An antibody Fv against a Haloarcula TRAM domain-containing protein

The surface covered on this Haloarcula TRAM domain-containing protein comprises two acidic loops, a short helix and a partly hydrophobic patch of strands. Structures and changes in binding are all predictions, with nothing measured.

Target: MLKQQQRSCERASVVVSPMDDDGRMELRDVEADETYEVVDYIDSELATKLRSLSAGEAVNLELLSGSESGVFGAVRIESSGPSARFQ

Starting Fv: VH: DVQLQESGPSLVKPSQTLSLTCSVTGDSDTFSMYSWIRKFPGNRLEYMGYVSLFGFVFYNPSLKSRISITRDTSKNQYYLDLNSVTTEDTATYYCANLFRMYWGQGTLVTVSA VL: DIVLTQSPATLSVTPGNSVSLSCRASQSVEDYLHWYQQKSHESPRLLIKYASTLESGIPSRFSGSGSGTDFTLSINSVETEDFGMYFCQQQYGSLNTFGGGTKLEIK

This is the structural model for those sequences.
Amino acid sequence: MLKQQQRSCERASVVVSPMDDDGRMELRDVEADETYEVVDYIDSELATKLRSLSAGEAVNLELLSGSESGVFGAVRIESSGPSARFQ
Amino acid sequence: DVQLQESGPSLVKPSQTLSLTCSVTGDSDTFSMYSWIRKFPGNRLEYMGYVSLFGFVFYNPSLKSRISITRDTSKNQYYLDLNSVTTEDTATYYCANLFRMYWGQGTLVTVSA
Amino acid sequence: DIVLTQSPATLSVTPGNSVSLSCRASQSVEDYLHWYQQKSHESPRLLIKYASTLESGIPSRFSGSGSGTDFTLSINSVETEDFGMYFCQQQYGSLNTFGGGTKLEIK
């Protein structure tokens, strides 16, 4: 069984593939220039918010790592730094 | 192709803990969130909560702290524990896949002295 | 809690005729509204997901429409196998809720 609570991280991301019927979505970490998957959500309310995102939309996520590299569970949408507040 | 099967006792005495298991077979390894729902006599449905692949849980506030939903990934099983039951907990209990919305067969649990 | 109100409670219909079932939400659920059929002694069967998307394997005589607070399930040319209970579910909030159901019965 995975020990998940100890691997939280935050990623400024852009949606690559919107959420599908299995609840999977693909995002690109802007800073690392890496694609990753979200396959789990802290609650269905967060899943609902993230399902509304289209390809190309930006989102800053707090994530928990799974056992598989590049696969995560979303914990919350984060308010990002000063650039978000200029909007 | 995914099959969900609820199992556990059909009769539970008041004040005991109701414990049910949902066994998942087929192509379920691509889905991470499973719910428990119950149907009371008179056809009213109540969402009880869910557990996710990473162990995130949500519980219906009306069930307060007497509910626990857990999983065993190695067995592909999901568990419901409902403590301190009363006759008002008599219902048919279902597990369901949250995203695909497939339901199991359901199991009737009667709470009676 | 988001309350779903289904109407009518019972709908009597002669096979071959068409019917519409209503589900109203107490606040917007966007398109996070699903429709199920449940026959006696069976598990719920998903018919329509996200307000209007027909689930694979469901006959095309079933259709769904609406968004926000007002939703409709339509059955064109009801068949004898369609009799049973129909209910809606919202999945917009973490606490999912269900409508009270509409019983579709033979006239």
């Amino acid at each position: 069984m995975l020990k998940q609570q100890q691997r939280s991280c935050e990623r400024a991301s852009v949606v690559v593939s919107p959420m599908d019927d299995d609840g999977r979505m693909e995002l690109r970490d802007v800073e690392a220039d890496e694609t990753y998957e979200v396959v789990d959500y802290i609650d269905s309310e967060l899943a609902t918010k993230l399902r509304s995102l289209s390809a190309g939309e930006a989102v800053n996520l707090e994530l928990l790592s799974g056992s598989e590299s590049g696969v995560f569970g979303a914990v919350r949408i984060e308010s990002s730094g000063p650039s978000a507040r200029f909007q | 192709d995914v099959q969900l099967q609820e199992s556990g006792p059909s009769l539970v005495k008041p004040s005991q803990t109701l414990s049910l298991t949902c066994s998942v077979t087929g192509d379920s390894d691509t889905f991470s969130m499973y719910s428990w729902i119950r149907k009371f006599p008179g056809n009213r449905l109540e969402y009880m909560g869910y557990v996710s692949l990473f162990g995130f849980v949500f519980y219906n506030p009306s069930l307060k702290s007497r509910i626990s939903i857990t999983r065993d990934t190695s067995k592909n099983q999901y568990y419901l524990d409902l403590n301190s039951v009363t006759t008002e907990d008599t219902a048919t209990y279902y597990c369901a896949n949250l995203f695909r919305m497939y339901w199991g067969q359901g199991t009737l649990v009667t709470v009676s002295a | 809690d988001i309350v779903l109100t289904q109407s009518p409670a019972t709908l009597s219909v002669t096979p071959g005729n068409s019917v519409s079932l209503s589900c109203r939400a107490s606040q917007s659920v966007e398109d996070y509204l699903h429709w199920y059929q449940q026959k006696s002694h069976e598990s719920p069967r998903l018919l329509i997901k996200y307000a209007s998307t027909l689930e694979s394997g469901i006959p095309s005589r079933f259709s769904g429409s609406g968004s926000g607070t007002d939703f409709t399930l339509s059955i064109n040319s009801v068949e004898t196998e369609d009799f049973g209970m129909y209910f809606c579910q919202q999945q917009y909030g973490s606490l999912n809720t269900f409508g009270g159901g509409t019983k579709l019965e033979i006239k």

Numbering is sequential along each chain. Antibody residues are marked heavy or light, and unmarked residues belong to the target. Initially, heavy CDR-H2 covers D40 and the neighbouring strands, heavy CDR-H3 meets the D21–D22 loop, and the light chain faces T48 and R51 on the helix. Each design is built on, and compared with, the best so far, called the incumbent.

The model says that light S52T with light S94N greatly strengthens the interface. Light 52, in CDR-L2, makes no steady contact in either form. In CDR-L3, light S94 only grazes D43, S44 and E45, whereas asparagine hydrogen-bonds to D43, S44 and the backbone of S44 and E45. Its longer reach and amide group plausibly suit the start of this helix, although neither swap is tested alone. Both enter the incumbent.

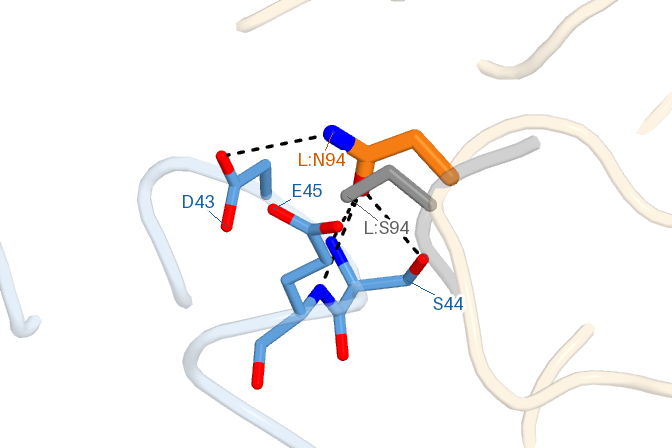
Light S94N beside D43, S44 and E45, with the old side chain gray, the new one orange and target residues blue. The close-ups each come from a single predicted structure, whose polar contacts are dashed; only those that persist from model to model count as bonds in the text.

Should heavy S52A be made, recognition of the target is expected to deteriorate sharply. This CDR-H2 serine hydrogen-bonds to D40, and with alanine the model finds no reliable binding arrangement. Only a hydroxyl is removed, suggesting that its bond to the aspartate anchors the loop. Serine stays.

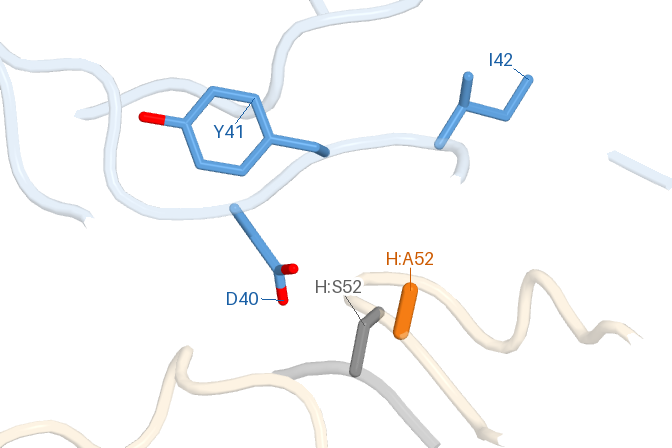
Heavy S52A with D40, Y41 and I42.

Binding is evaluated for heavy T30N, F54L and G55A with light Y32D, which together are predicted to hurt it. Leucine at heavy 54 keeps the D40 contacts but loses the ring's packing against S65, G66, F72 and G73. Aspartate at light 32, in CDR-L1, still bonds to T48 but gives up tyrosine's packing there and its hold on R51. Heavy 30 and 55 lose only marginal contacts. A salt bridge appears between heavy D29 and R24, but the loss of two aromatic surfaces probably outweighs it. The incumbent stands.

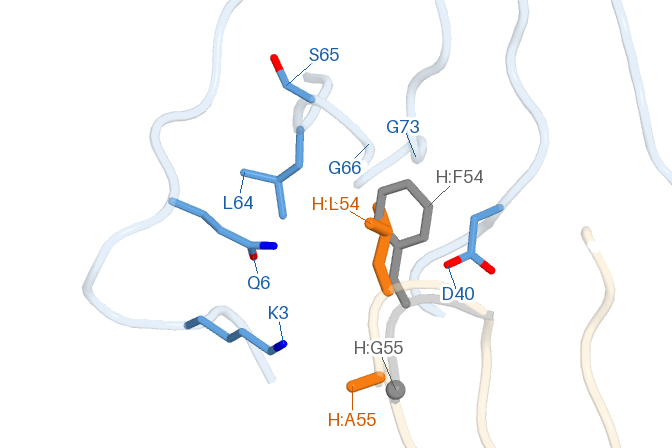
Heavy F54L and G55A near D40, L64, S65, G66 and G73.

According to the model, heavy T30E, M33N, G55H and R100Y greatly weaken the interface. No dependable placement emerges. The swaps remove methionine's packing against D43 and arginine's salt bridges to D21 and D22, while adding acid and bulk at heavy 30 and 55, which skim D22 and D40 respectively. Lost charge pairing is a plausible cause, but the effects cannot be separated. None is kept.

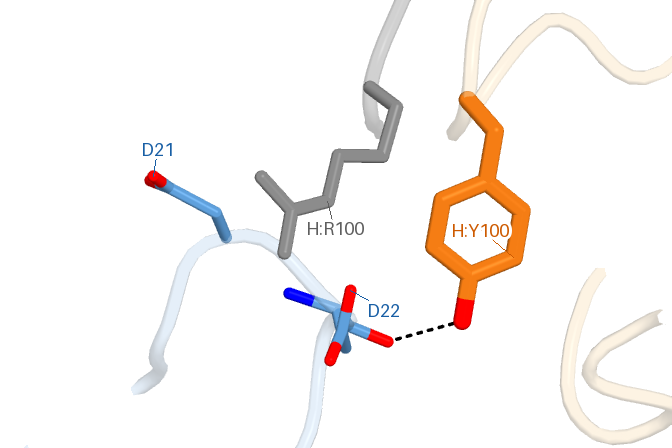
Heavy R100Y beside D21 and D22.

With heavy D29K, recognition is expected to improve. The CDR-H1 aspartate has no steady contact and the lysine merely brushes R24, so contacts do not explain the gain. A more positive loop may suit this acidic target. The lysine is carried forward.

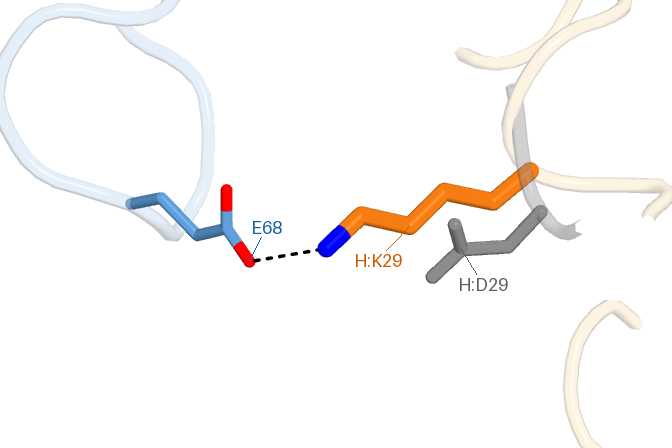
Heavy D29K with E68.

Heavy S32K and F54Y with light Q91I and N94L are evaluated next, and hurt predicted binding badly. The model cannot place the antibody with confidence. Leucine cannot reproduce the side-chain hydrogen bonds of light N94, and tyrosine adds a hydroxyl to a ring packed against the strands. Heavy S32 and light Q91, previously just touching D22 and T48, also change character. Any of these could contribute, and the incumbent remains.

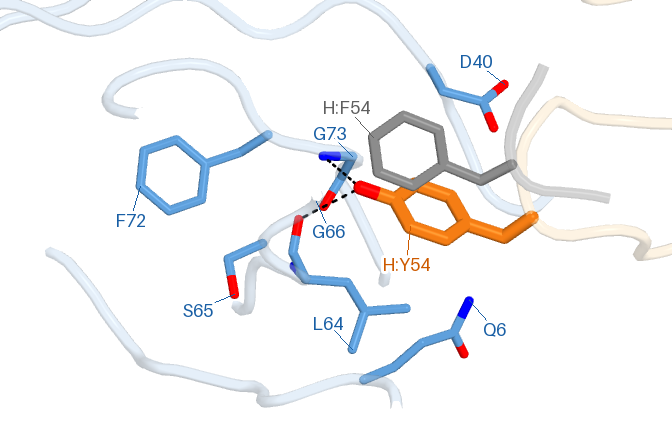
Heavy F54Y among D40, L64, S65, G66, F72 and G73.

The model says that heavy F54H, F56I, F99Y and R100N weaken the interface severely. No trustworthy complex results. The original rings cover the strand patch (heavy F54), Y41, I42 and L64 (heavy F56), and D22, G23, Y41 and A47 (heavy F99). Altering them while removing the arginine's salt bridge to D22 probably disturbs too much at once. The set is dropped.

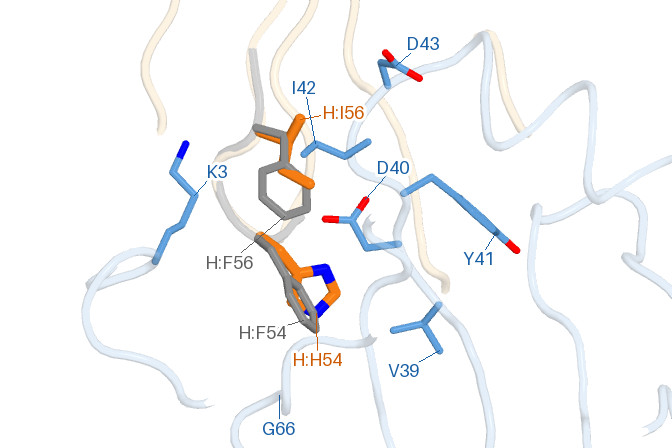
Heavy F54H and F56I, laid onto the earlier design's pose, near V39, D40, Y41, I42, D43 and G66.

Should heavy K29D, F31S, V57T and L98Q be made, predicted recognition continues essentially unaltered. Before and after, heavy 29, 31 and 98 only graze R24, D22 and S44 respectively, and heavy 57 has no steady partner. Since this design reverses the favourable lysine swap, opposing effects may be cancelling. The incumbent is retained.

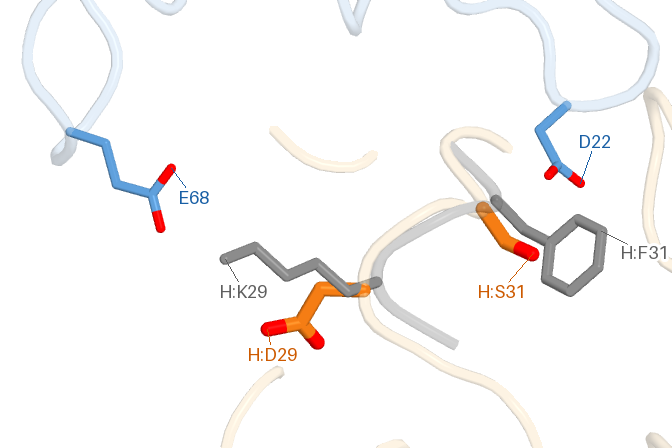
Heavy F31S and K29D with D22 and E68.

Heavy T30R neither helps nor hurts computed binding appreciably. Threonine scarcely touches R24, and arginine puts a like charge beside it. Heavy F54 loses its packing on V39 and light N94 its bond to D43, with little net effect. Threonine stays.

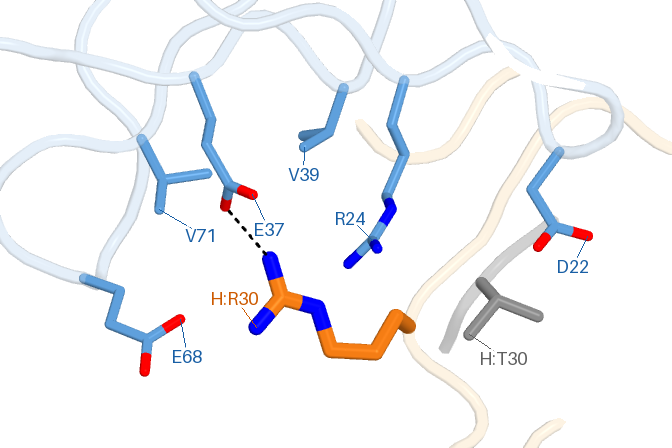
Heavy T30R near D22, R24, E37, V39, E68 and V71.

In the model, heavy M33F leaves the interface about as strong as before. Both CDR-H1 side chains lie against Y41, D43 and S44, so the ring appears to do methionine's job. Light N94 gains a backbone hydrogen bond to E45, but the design does not displace the incumbent.

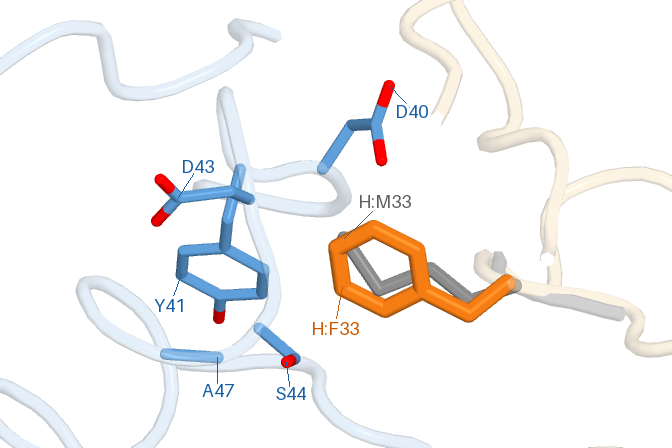
Heavy M33F with D40, Y41, D43, S44 and A47.

Should heavy F31S, M33F, Y34T and L98Q be combined, recognition is predicted to improve. Heavy S31 now packs against D22 and bonds to its backbone, and heavy Q98, in CDR-H3, bonds to S44, where the hydrophobic originals made only glancing contact. Heavy F33 keeps methionine's partners, and heavy 34 still has none. Nearby, heavy S32 gains a bond to D40 and heavy F99 packs on M19. The same serine and glutamine formed no such bonds earlier, so their effect seems to depend on context, perhaps including the smaller heavy 34. All four swaps join the incumbent.

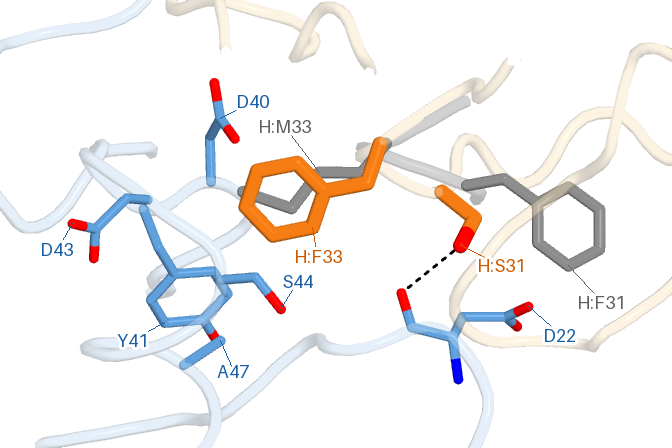
Heavy M33F and F31S with D22, D40, Y41, D43, S44 and A47.

Evaluation of heavy T30P predicts little change in binding. Both residues hydrogen-bond to R24 through their own backbone, which probably explains why the side chain matters little. The swap is not adopted.

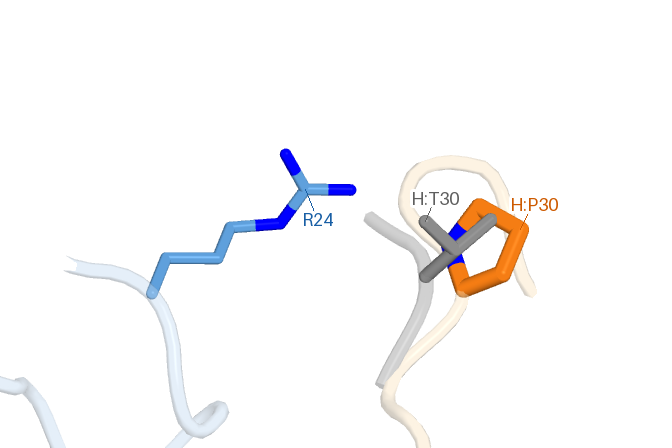
Heavy T30P beside R24.

The model says that heavy F33L with heavy F56K greatly weakens the interface. Leucine hardly reaches Y41, D43 and S44, while lysine keeps I42 but loses Y41 and L64. Heavy S31 also loses its hold on D22, and light N94 its bond to D43. Poorer packing on both sides of Y41 may loosen the wider interface. Both phenylalanines stay.

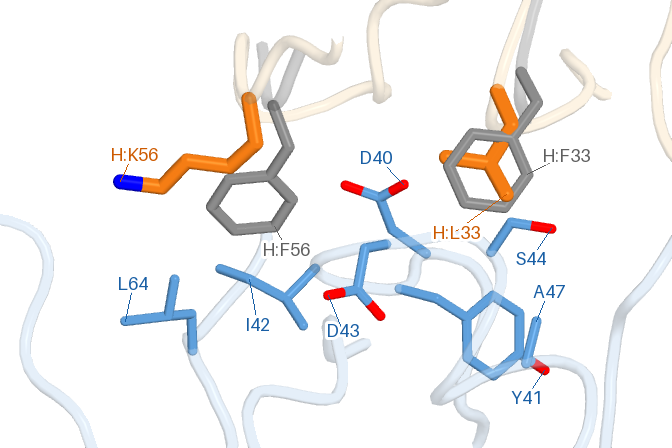
Heavy F33L and F56K near D40, Y41, I42, D43, S44, A47 and L64.

If heavy K29D and light N96L are made, recognition is expected to deteriorate. Heavy 29 loses faint contacts with D22 and R24, while light 96, in CDR-L3, goes from no steady contact to brushing S44. Light Q91 gains a backbone bond to T48, but heavy S32 stops packing on D40 and light N94 on E45. The result agrees with a preference for lysine at heavy 29, without isolating it. Neither swap is kept.

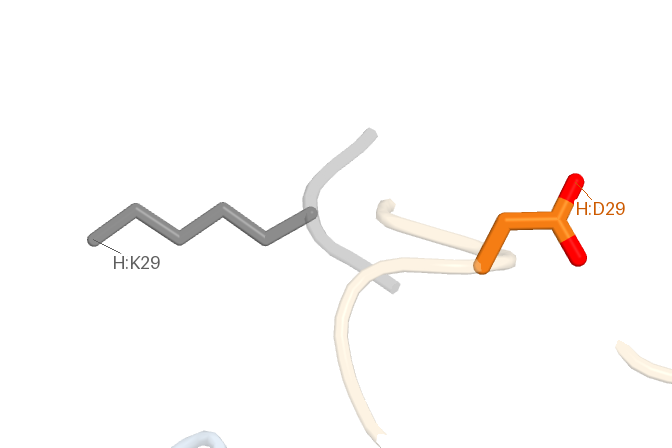
Heavy K29D, with the old binder laid onto the new pose and no target residue close enough to draw.

Heavy S31G with heavy R100K hurts predicted binding. Glycine bonds to D22 backbone to backbone but loses serine's packing. Lysine preserves the D22 salt bridge but not the packing against D21. Keeping the charge and a hydrogen bond thus seems insufficient, though the cost cannot be assigned to either swap. The incumbent holds.

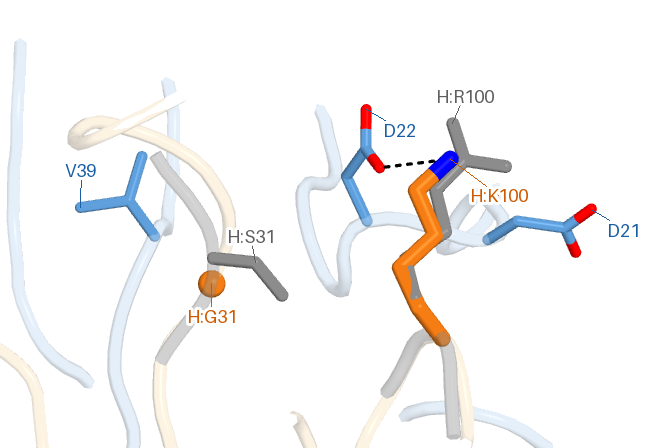
Heavy R100K and S31G near D21, D22 and V39.

The best design overall carries heavy D29K, F31S, M33F, Y34T and L98Q with light S52T and S94N. Its interface is modelled with confidence, and it is predicted to bind far better than the starting Fv.

Final Fv: VH: DVQLQESGPSLVKPSQTLSLTCSVTGDSKTSSFTSWIRKFPGNRLEYMGYVSLFGFVFYNPSLKSRISITRDTSKNQYYLDLNSVTTEDTATYYCANQFRMYWGQGTLVTVSA VL: DIVLTQSPATLSVTPGNSVSLSCRASQSVEDYLHWYQQKSHESPRLLIKYATTLESGIPSRFSGSGSGTDFTLSINSVETEDFGMYFCQQQYGNLNTFGGGTKLEIK

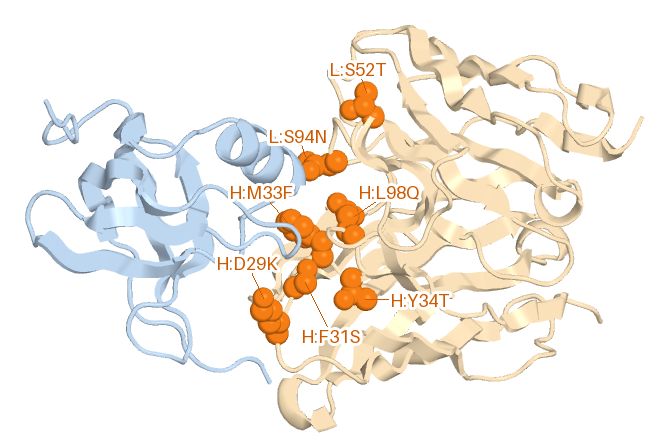
The final complex, with the target pale blue, the binder pale orange and side chains that differ from the start as orange spheres.

The predictions favor polar partners for this target's acidic loops and the start of its helix: a hydroxyl at heavy 52 for D40, asparagine at light 94 for D43–E45, and arginine at heavy 100 for D21 and D22. Serine at heavy 31 and glutamine at heavy 98 contribute bonds in the final combination, and lysine is preferred to aspartate at heavy 29. Broad packing comes from phenylalanines at heavy 54, 56 and 99, phenylalanine or methionine at heavy 33, and tyrosine at light 32 against T48 and R51. Heavy 30 is comparatively tolerant. The clearest change to avoid is removing the heavy S52 hydroxyl. Evidence from combined swaps also argues against replacing the contacting rings, light N94 or heavy R100, even with similar side chains.